The binder covers a patch of the type VII secretion protein EsaB from Macrococcus where the edge of a β-sheet, a loop and one face of a helix meet. The patch mixes exposed backbone, hydrophobic side chains and acidic groups. The binder is a nanobody of 122 residues, numbered sequentially along the chain rather than by an antibody convention. All structures and outcomes here are computed, and none rests on a measured affinity.

Target sequence: MKNHIDITFQMINSKEKYDLSIPEFITFNELYLLVCDAYQIDVSLNYPIFKNLNKGIVMTPDDIVSEQVISNGDLLILL

Starting nanobody: QVQLVETGGGLVQAGGSLRLSCAASGNITDFYIMGWYRQAPGKQRELVAAIAIDGRIKYADSVQGRFTISRDNAKNAVYLQMNSLTPEDTAVYFCNAGRPRRGPGRLFQDYWGQGTQVTVSS

Co-folded model of the target and the binder:
């Protein structure tokens, strides 16, 4: 059922990588908040910016996941 | 356990209207995203419309301007008003709802209804 995408998440200054299945109809701000809640990470960013390293694309907090070029297995870095 | 129950499907003439309804069983109130998918014979299931708890909405291009999604958060219900129906809208329509899941991996737990048939005759 294609309403989720499998991605790897990493914060830029961390070695930690998280394999996530994320819903497509959320914003990147929502993704940030959900990841923080799921992994008990303190919310510290007001304007989370992501980069898809596999595609070389930057995503802003208001961008919607399903509207971006993302393939299963892509690495998304929170800057 | 959460069960989603669709109602409102049926047979309608082209140009007609139907309203689909879907409600979750019990008092589960934390669905972040609710929506409708459809599957025509021999085709893949496709998104029709989705609505987030904050009111943000997305429509498939093929239904934009004809269909209207809405939700009632207090009742954990989602609705799809379908106007100007054509035979190409004939499909089984499935309700979908997702809520945050605790733990690693999948961020949402998704629930699916059993589907309701919509048939549009020419």
């Amino acid at each position: 059922m294609k309403n989720h995408i499998d991605i790897t998440f990493q914060m830029i200054n961390s070695k930690e990588k998280y394999d996530l299945s994320i819903p497509e109809f959320i914003t990147f701000n929502e993704l940030y908040l959900l990841v923080c809640d799921a992994y008990q990470i303190d919310v510290s960013l007001n304007y989370p910016i992501f980069k898809n390293l596999n595609k070389g694309i930057v995503m802003t907090p208001d961008d919607i996941v399903s509207e971006q070029v993302i393939s299963n297995g892509d690495l998304l870095i929170l800057l | 356990q959460v069960q989603l129950v669709e109602t409102g499907g049926g047979l309608v003439q082209a140009g007609g209207s139907l309203r689909l309804s879907c409600a979750a069983s019990g008092n589960i109130t934390d669905f972040y995203i609710m929506g409708w998918y459809r599957q025509a014979p021999g085709k893949q299931r496709e998104l029709v419309a989705a609505i987030a708890i904050d009111g943000r909405i997305k429509y498939a291009d093929s239904v934009q301007g004809r269909f209207t999604i809405s939700r009632d958060n207090a009742k954990n219900a989602v609705y799809l008003q379908m106007n100007s129906l054509t035979p190409e809208d004939t499909a089984v329509y499935f309700c979908n709802a997702g809520r945050p899941r605790r733990g690693p991996g999948r961020l949402f737990q998704d629930y699916w209804g059993q589907g309701t048939q919509v048939t549009v005759s020419s």

In the starting model, the nanobody's CDR3 pairs its backbone with target S21 and lays side chains against L20, I22, P23, L34 and Y39. CDR1 and CDR2 gather around target F25 and E30. Each round makes substitutions in the nanobody's parent sequence, meaning the best design so far, and is judged against it.

Round 1 makes Y32L in CDR1, which is predicted to weaken binding. The tyrosine lies against target E30 and hydrogen-bonds to it. Leucine has no hydroxyl to make that bond, a possible cost in this background, but the variant cannot be docked reliably enough to tell. The parent stays.

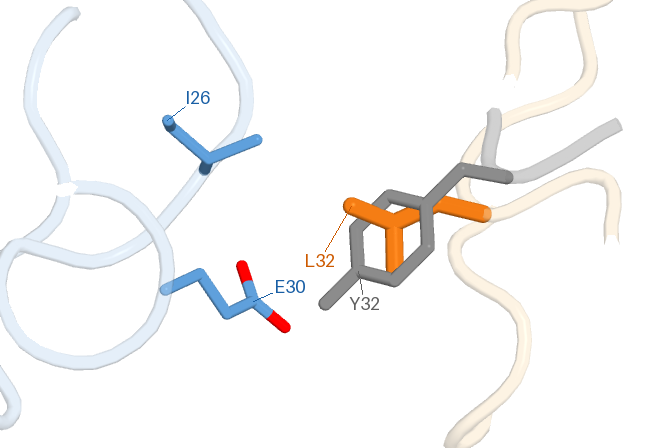
Y32L beside target I26 and E30, with the old side chain gray, the new one orange and target residues blue, as in all close-ups. These views use one predicted model apiece and draw its polar contacts as dashes; the description keeps to bonds found in a majority of the models.

Round 2 combines G105A and F108I in CDR3, for a predicted loss. The backbone of G105 hydrogen-bonds to target S21 and Y39, while F108 rests on P23 and L34. Alanine may restrict a conformation that glycine allows, and isoleucine may fit differently from a flat ring. With no dependable model of the variant, either could be responsible.

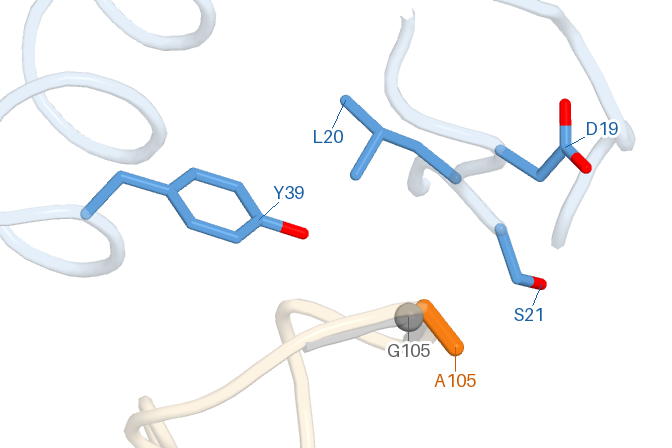
G105A with target D19, L20, S21 and Y39.

Round 3 pairs Y32F with R56K, and the nanobody is much less likely to bind, by the model. Both original residues engage target E30: Y32 by a hydrogen bond, and R56 of CDR2 by a salt bridge while it also leans on F25. Phenylalanine lacks the hydroxyl, and lysine keeps the charge but not the broad guanidinium group. The variant's placement is uncertain, so a looser hold on E30 is only an inference.

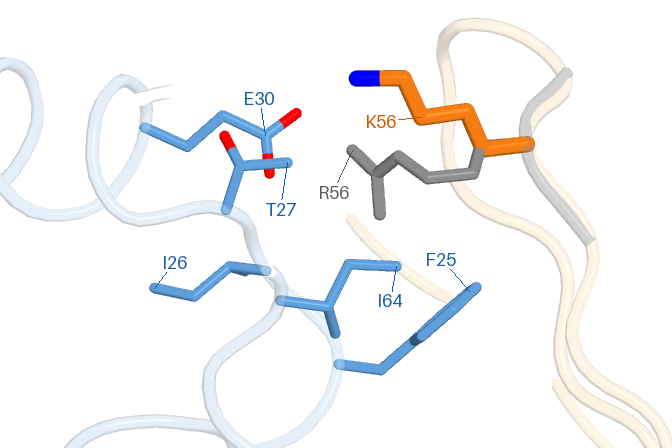
R56K, laid onto the earlier design's pose, with target F25, I26, T27, E30 and I64.

In round 4, Y32R and D110E leave predicted binding essentially unchanged. Arginine might seem a natural partner for target E30, yet it only grazes it. In CDR3, the longer glutamate trades aspartate's hydrogen bond to target H4 for one to N3, while still lying against H4. The tyrosine's bond to E30 thus appears dispensable in this combination. The parent is kept.

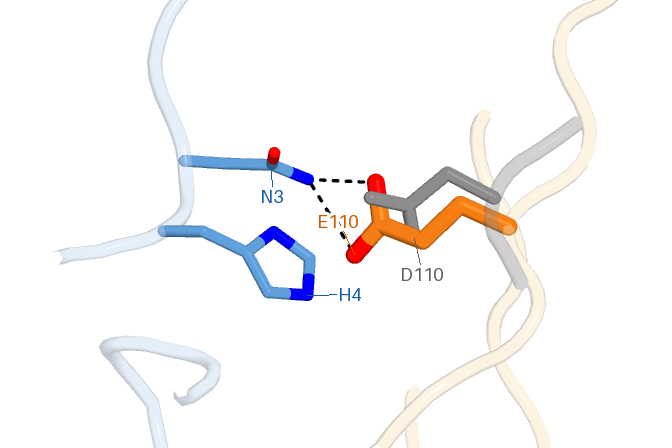
D110E with target N3 and H4.

Round 5 introduces I33F and P104A, which together are predicted to weaken binding. I33 in CDR1 touches target F25, and P104 in CDR3 sits against Y39. A larger ring could crowd the first site, and alanine gives up proline's surface and rigidity at the second. No reliable complex emerges to distinguish these explanations.

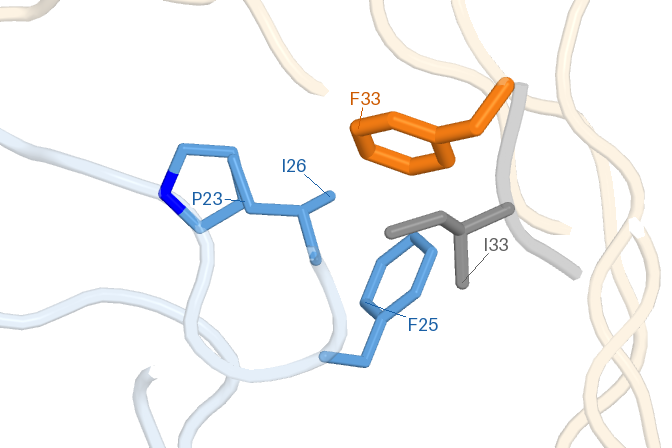
I33F with target P23, F25 and I26.

Round 6 makes A50P in CDR2, a predicted gain. Alanine and proline both contact target F25, so the contacts alone do not explain the improvement. Proline may offer the aromatic ring a little more nonpolar surface, or stiffen the backbone beneath it. A50P enters the parent sequence.

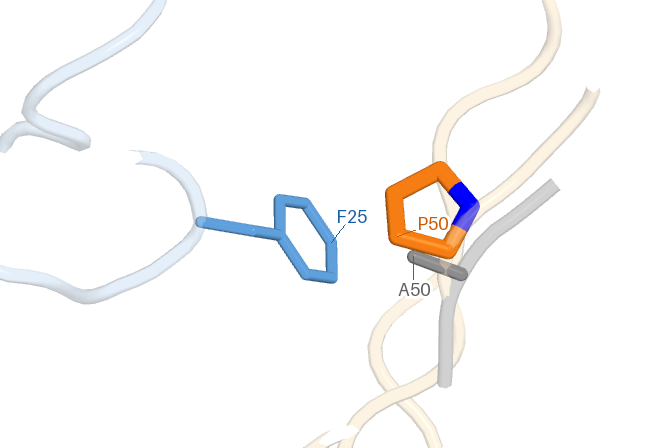
A50P beside target F25.

Round 7 tests P50F with R106L and gives a large predicted loss. P50 meets target F25, and R106 in CDR3 lies over S21. Phenylalanine may be too big for a space that accepts alanine and proline, while leucine brings a purely hydrophobic group to a polar strand surface. Neither idea can be checked, since the variant finds no convincing position.

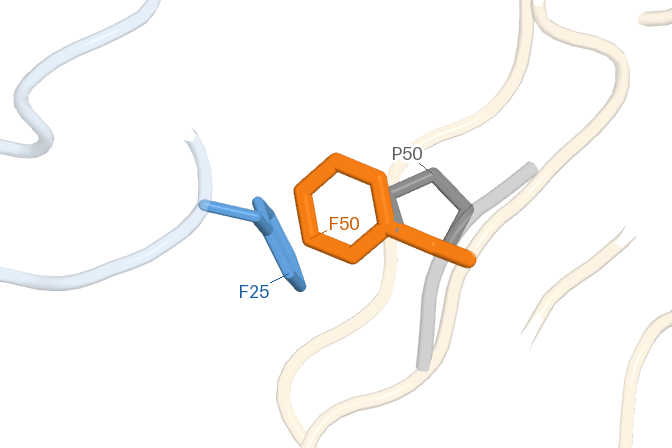
P50F, laid onto the earlier design's pose, with target F25.

Round 8 brings A52V and K58Y, predicted to weaken binding sharply. Both CDR2 residues flank target F25, and in this parent K58 also forms a salt bridge with E67. Tyrosine cannot supply that charge, and valine adds branching close to the ring. Crowding and lost charge pairing are both plausible, though the variant's contacts are unresolved.

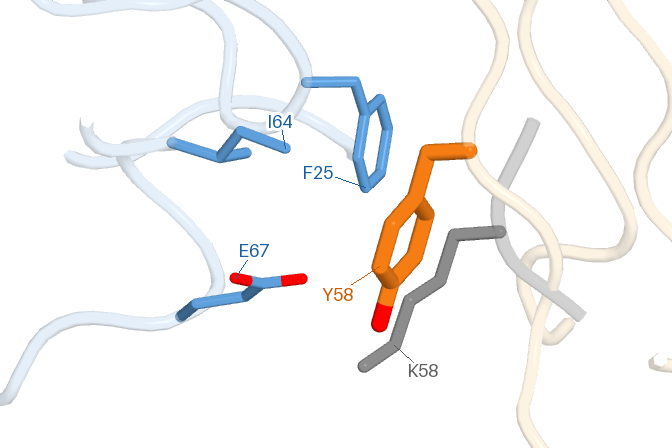
K58Y with target F25, I64 and E67.

With P100I alone, round 9 makes binding far less likely, by the model. P100 in CDR3 rests against L34 on the target helix. Isoleucine is also hydrophobic, yet the model can no longer place the nanobody with confidence. This suggests that proline's compact shape, or its restraint on the loop backbone, matters more than hydrophobicity as such.

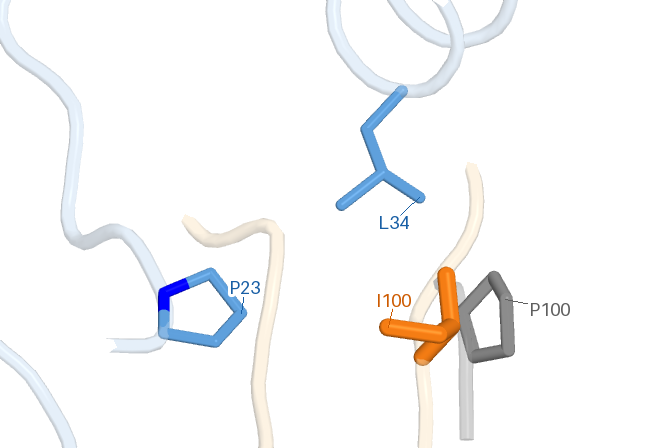
P100I with target P23 and L34.

Round 10 joins A52F to G105Q, and predicted binding falls steeply. Both put large side chains where very small residues meet the target, A52 at F25 and G105 at S21 and Y39. There is no trustworthy structure to inspect. Each position has now been enlarged in two losing pairs, which hints at tight space without isolating either one.

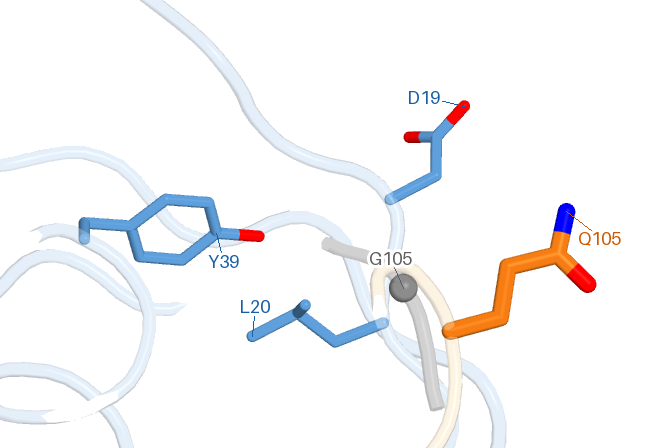
G105Q with target D19, L20 and Y39.

Round 11 substitutes G103F and L107N in CDR3, for a heavy predicted loss. G103 only brushes target A38, but L107 has two jobs: its backbone pairs with S21, and its side chain nestles against L20 and I22. Asparagine would put a polar amide on that hydrophobic surface, and phenylalanine could distort the loop. Both remain conjectures, because the variant does not dock convincingly.

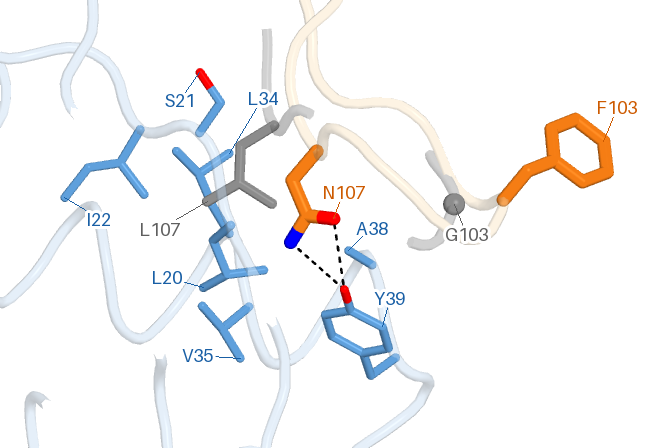
L107N and G103F with target L20, S21, I22, L34, V35, A38 and Y39.

Round 12 makes R106S and L107Y, and the model finds binding much less likely. Serine has little of the length that arginine lays over target S21, and tyrosine may overfill the leucine's place by L20 and I22. Either might disturb the neighboring backbone pairing, although the variant's position is too uncertain to show it.

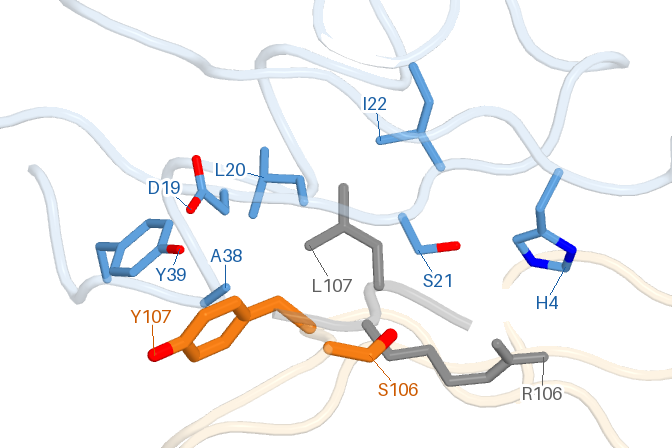
L107Y and R106S with target H4, D19, L20, S21, I22, A38 and Y39.

In round 13, I51V and D110F make no appreciable difference to predicted binding. Position 51 in CDR2 hardly reaches target F25 with either residue. Phenylalanine at 110 replaces hydrogen bonds to target N3 and H4 with packing against N3 and P23, and the nanobody's R102 loses its salt bridge to target D37. New packing may offset the lost polar contacts. The parent is retained.

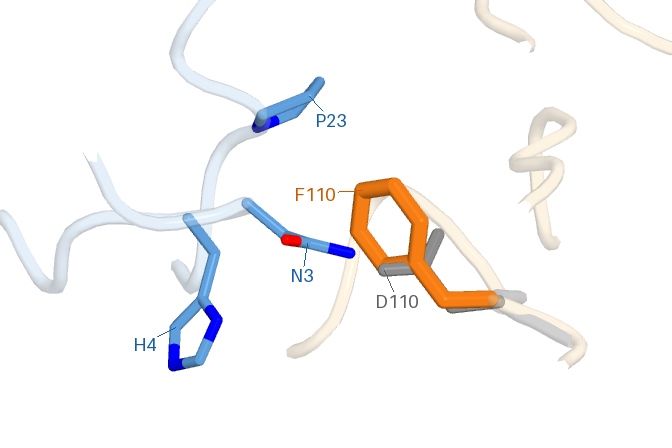
D110F with target N3, H4 and P23.

Round 14 combines the reversion P50A with I57L and is predicted to weaken binding. Alanine still contacts target F25, and position 57 in CDR2 stays at the ring's fringe, so the contacts reveal no cause. The direction agrees with round 6 in favoring proline, though I57L may contribute.

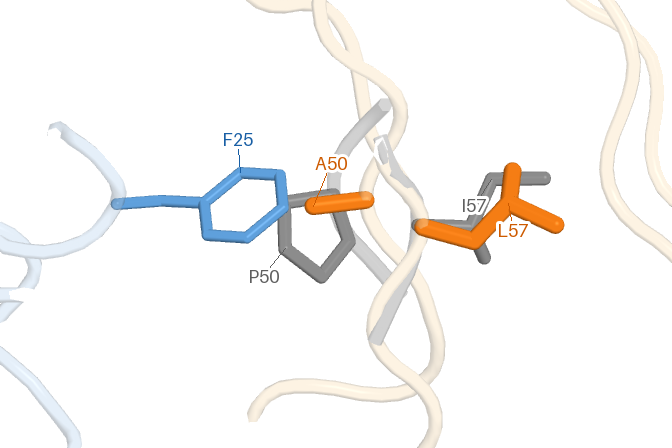
P50A and I57L with target F25.

Round 15 tries D54Q with F108Y, and the result is a predicted loss. Glutamine removes a negative charge in CDR2 near target E30, which should help in principle, and itself just skims L33. Tyrosine at 108 keeps P23 and L34 but exchanges H4 for F25. Meanwhile the nanobody's P50, R56 and K58 all stop packing against F25. I33 gains target I26, and R56 gains T27 and a hydrogen bond to the F25 backbone, but these apparently do not make up for the disturbed cluster.

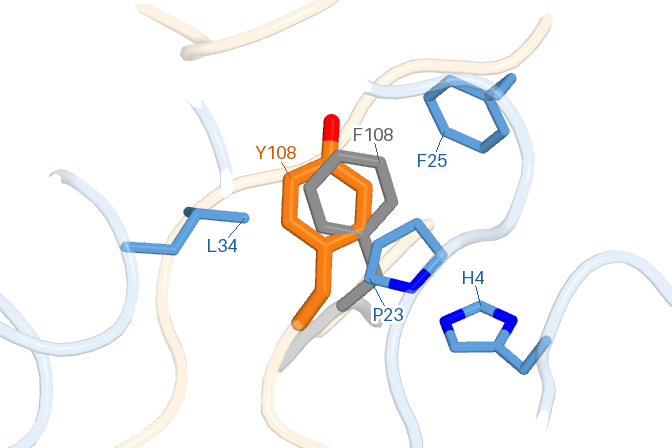
F108Y with target H4, P23, F25 and L34.

Round 16 makes Y32L together with F108V, and the pair is predicted to strengthen binding greatly. L32 gives up the hydrogen bond to target E30 and only lightly touches I26, E30 and L34. V108 releases H4 but keeps P23 and L34. Elsewhere, the nanobody's L107 now reaches target L34 and R56 hydrogen-bonds to the F25 backbone, while G105 loses its bond to Y39.

Smaller side chains may let the two surfaces settle closer together. Y32L alone was a predicted loss in round 1, before P50 was present, so its effect may depend on context, or F108V may outweigh its cost. Both substitutions are carried forward.

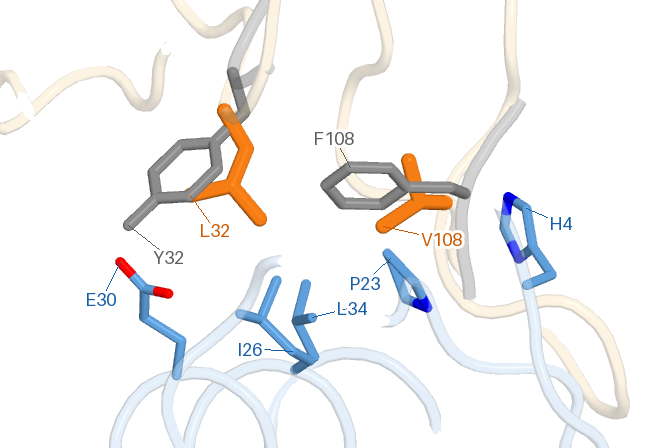
F108V and Y32L with target H4, P23, I26, E30 and L34.

Round 17 introduces T29S and G103S, making the nanobody more likely to bind, by the model. Position 29 in CDR1 has no persistent target contact with either residue, and serine at 103, like glycine, only skirts A38. The backbone hydrogen bond from G105 to target Y39 returns, which suggests an indirect effect on loop shape that cannot be assigned to either substitution. Both are kept.

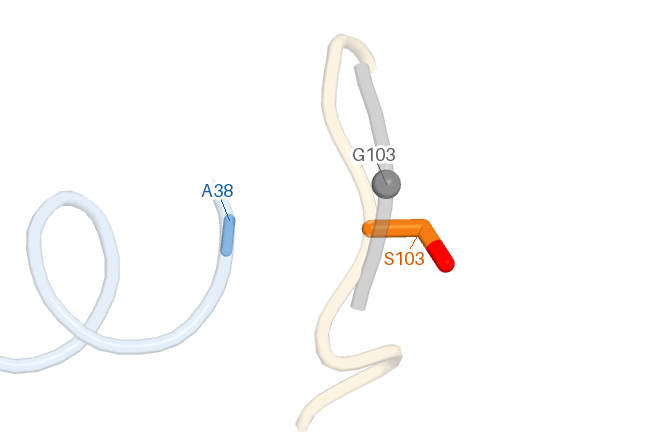
G103S beside target A38.

The best design overall carries T29S, Y32L, A50P, G103S and F108V. It is predicted to bind far better than the starting nanobody, and its interface is modelled with confidence.

Final nanobody: QVQLVETGGGLVQAGGSLRLSCAASGNISDFLIMGWYRQAPGKQRELVAPIAIDGRIKYADSVQGRFTISRDNAKNAVYLQMNSLTPEDTAVYFCNAGRPRRSPGRLVQDYWGQGTQVTVSS

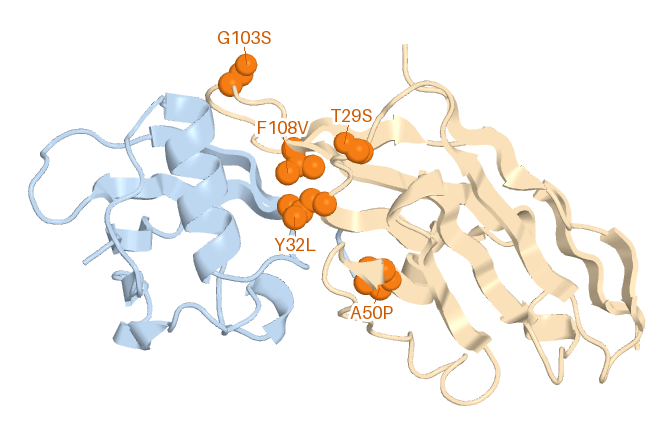
The whole final complex, with the target pale blue, the binder pale orange and side chains that differ from the start as orange spheres.

The predictions favor a binder that surrounds target F25 closely: isoleucine at 33, proline at 50, alanine at 52, and the long side chains of R56 and K58, with R56 also pairing with target E30. Along the target strand, they favor G105 and L107 hydrogen-bonding through their backbones to S21, with R106 lying over it. The hydrophobic surface of L20, I22, P23, L34 and Y39 suits compact nonpolar residues, namely P100, P104, L107 and V108, the last favored in company with L32. Position 110 appears more tolerant, accepting either an acid or an aromatic ring.

The predictions disfavor replacing P100, adding bulk around target F25 or at binder position 105, and putting polar or larger groups at 107. Most of these warnings come from paired substitutions, so they are firmer for the combinations than for any single residue.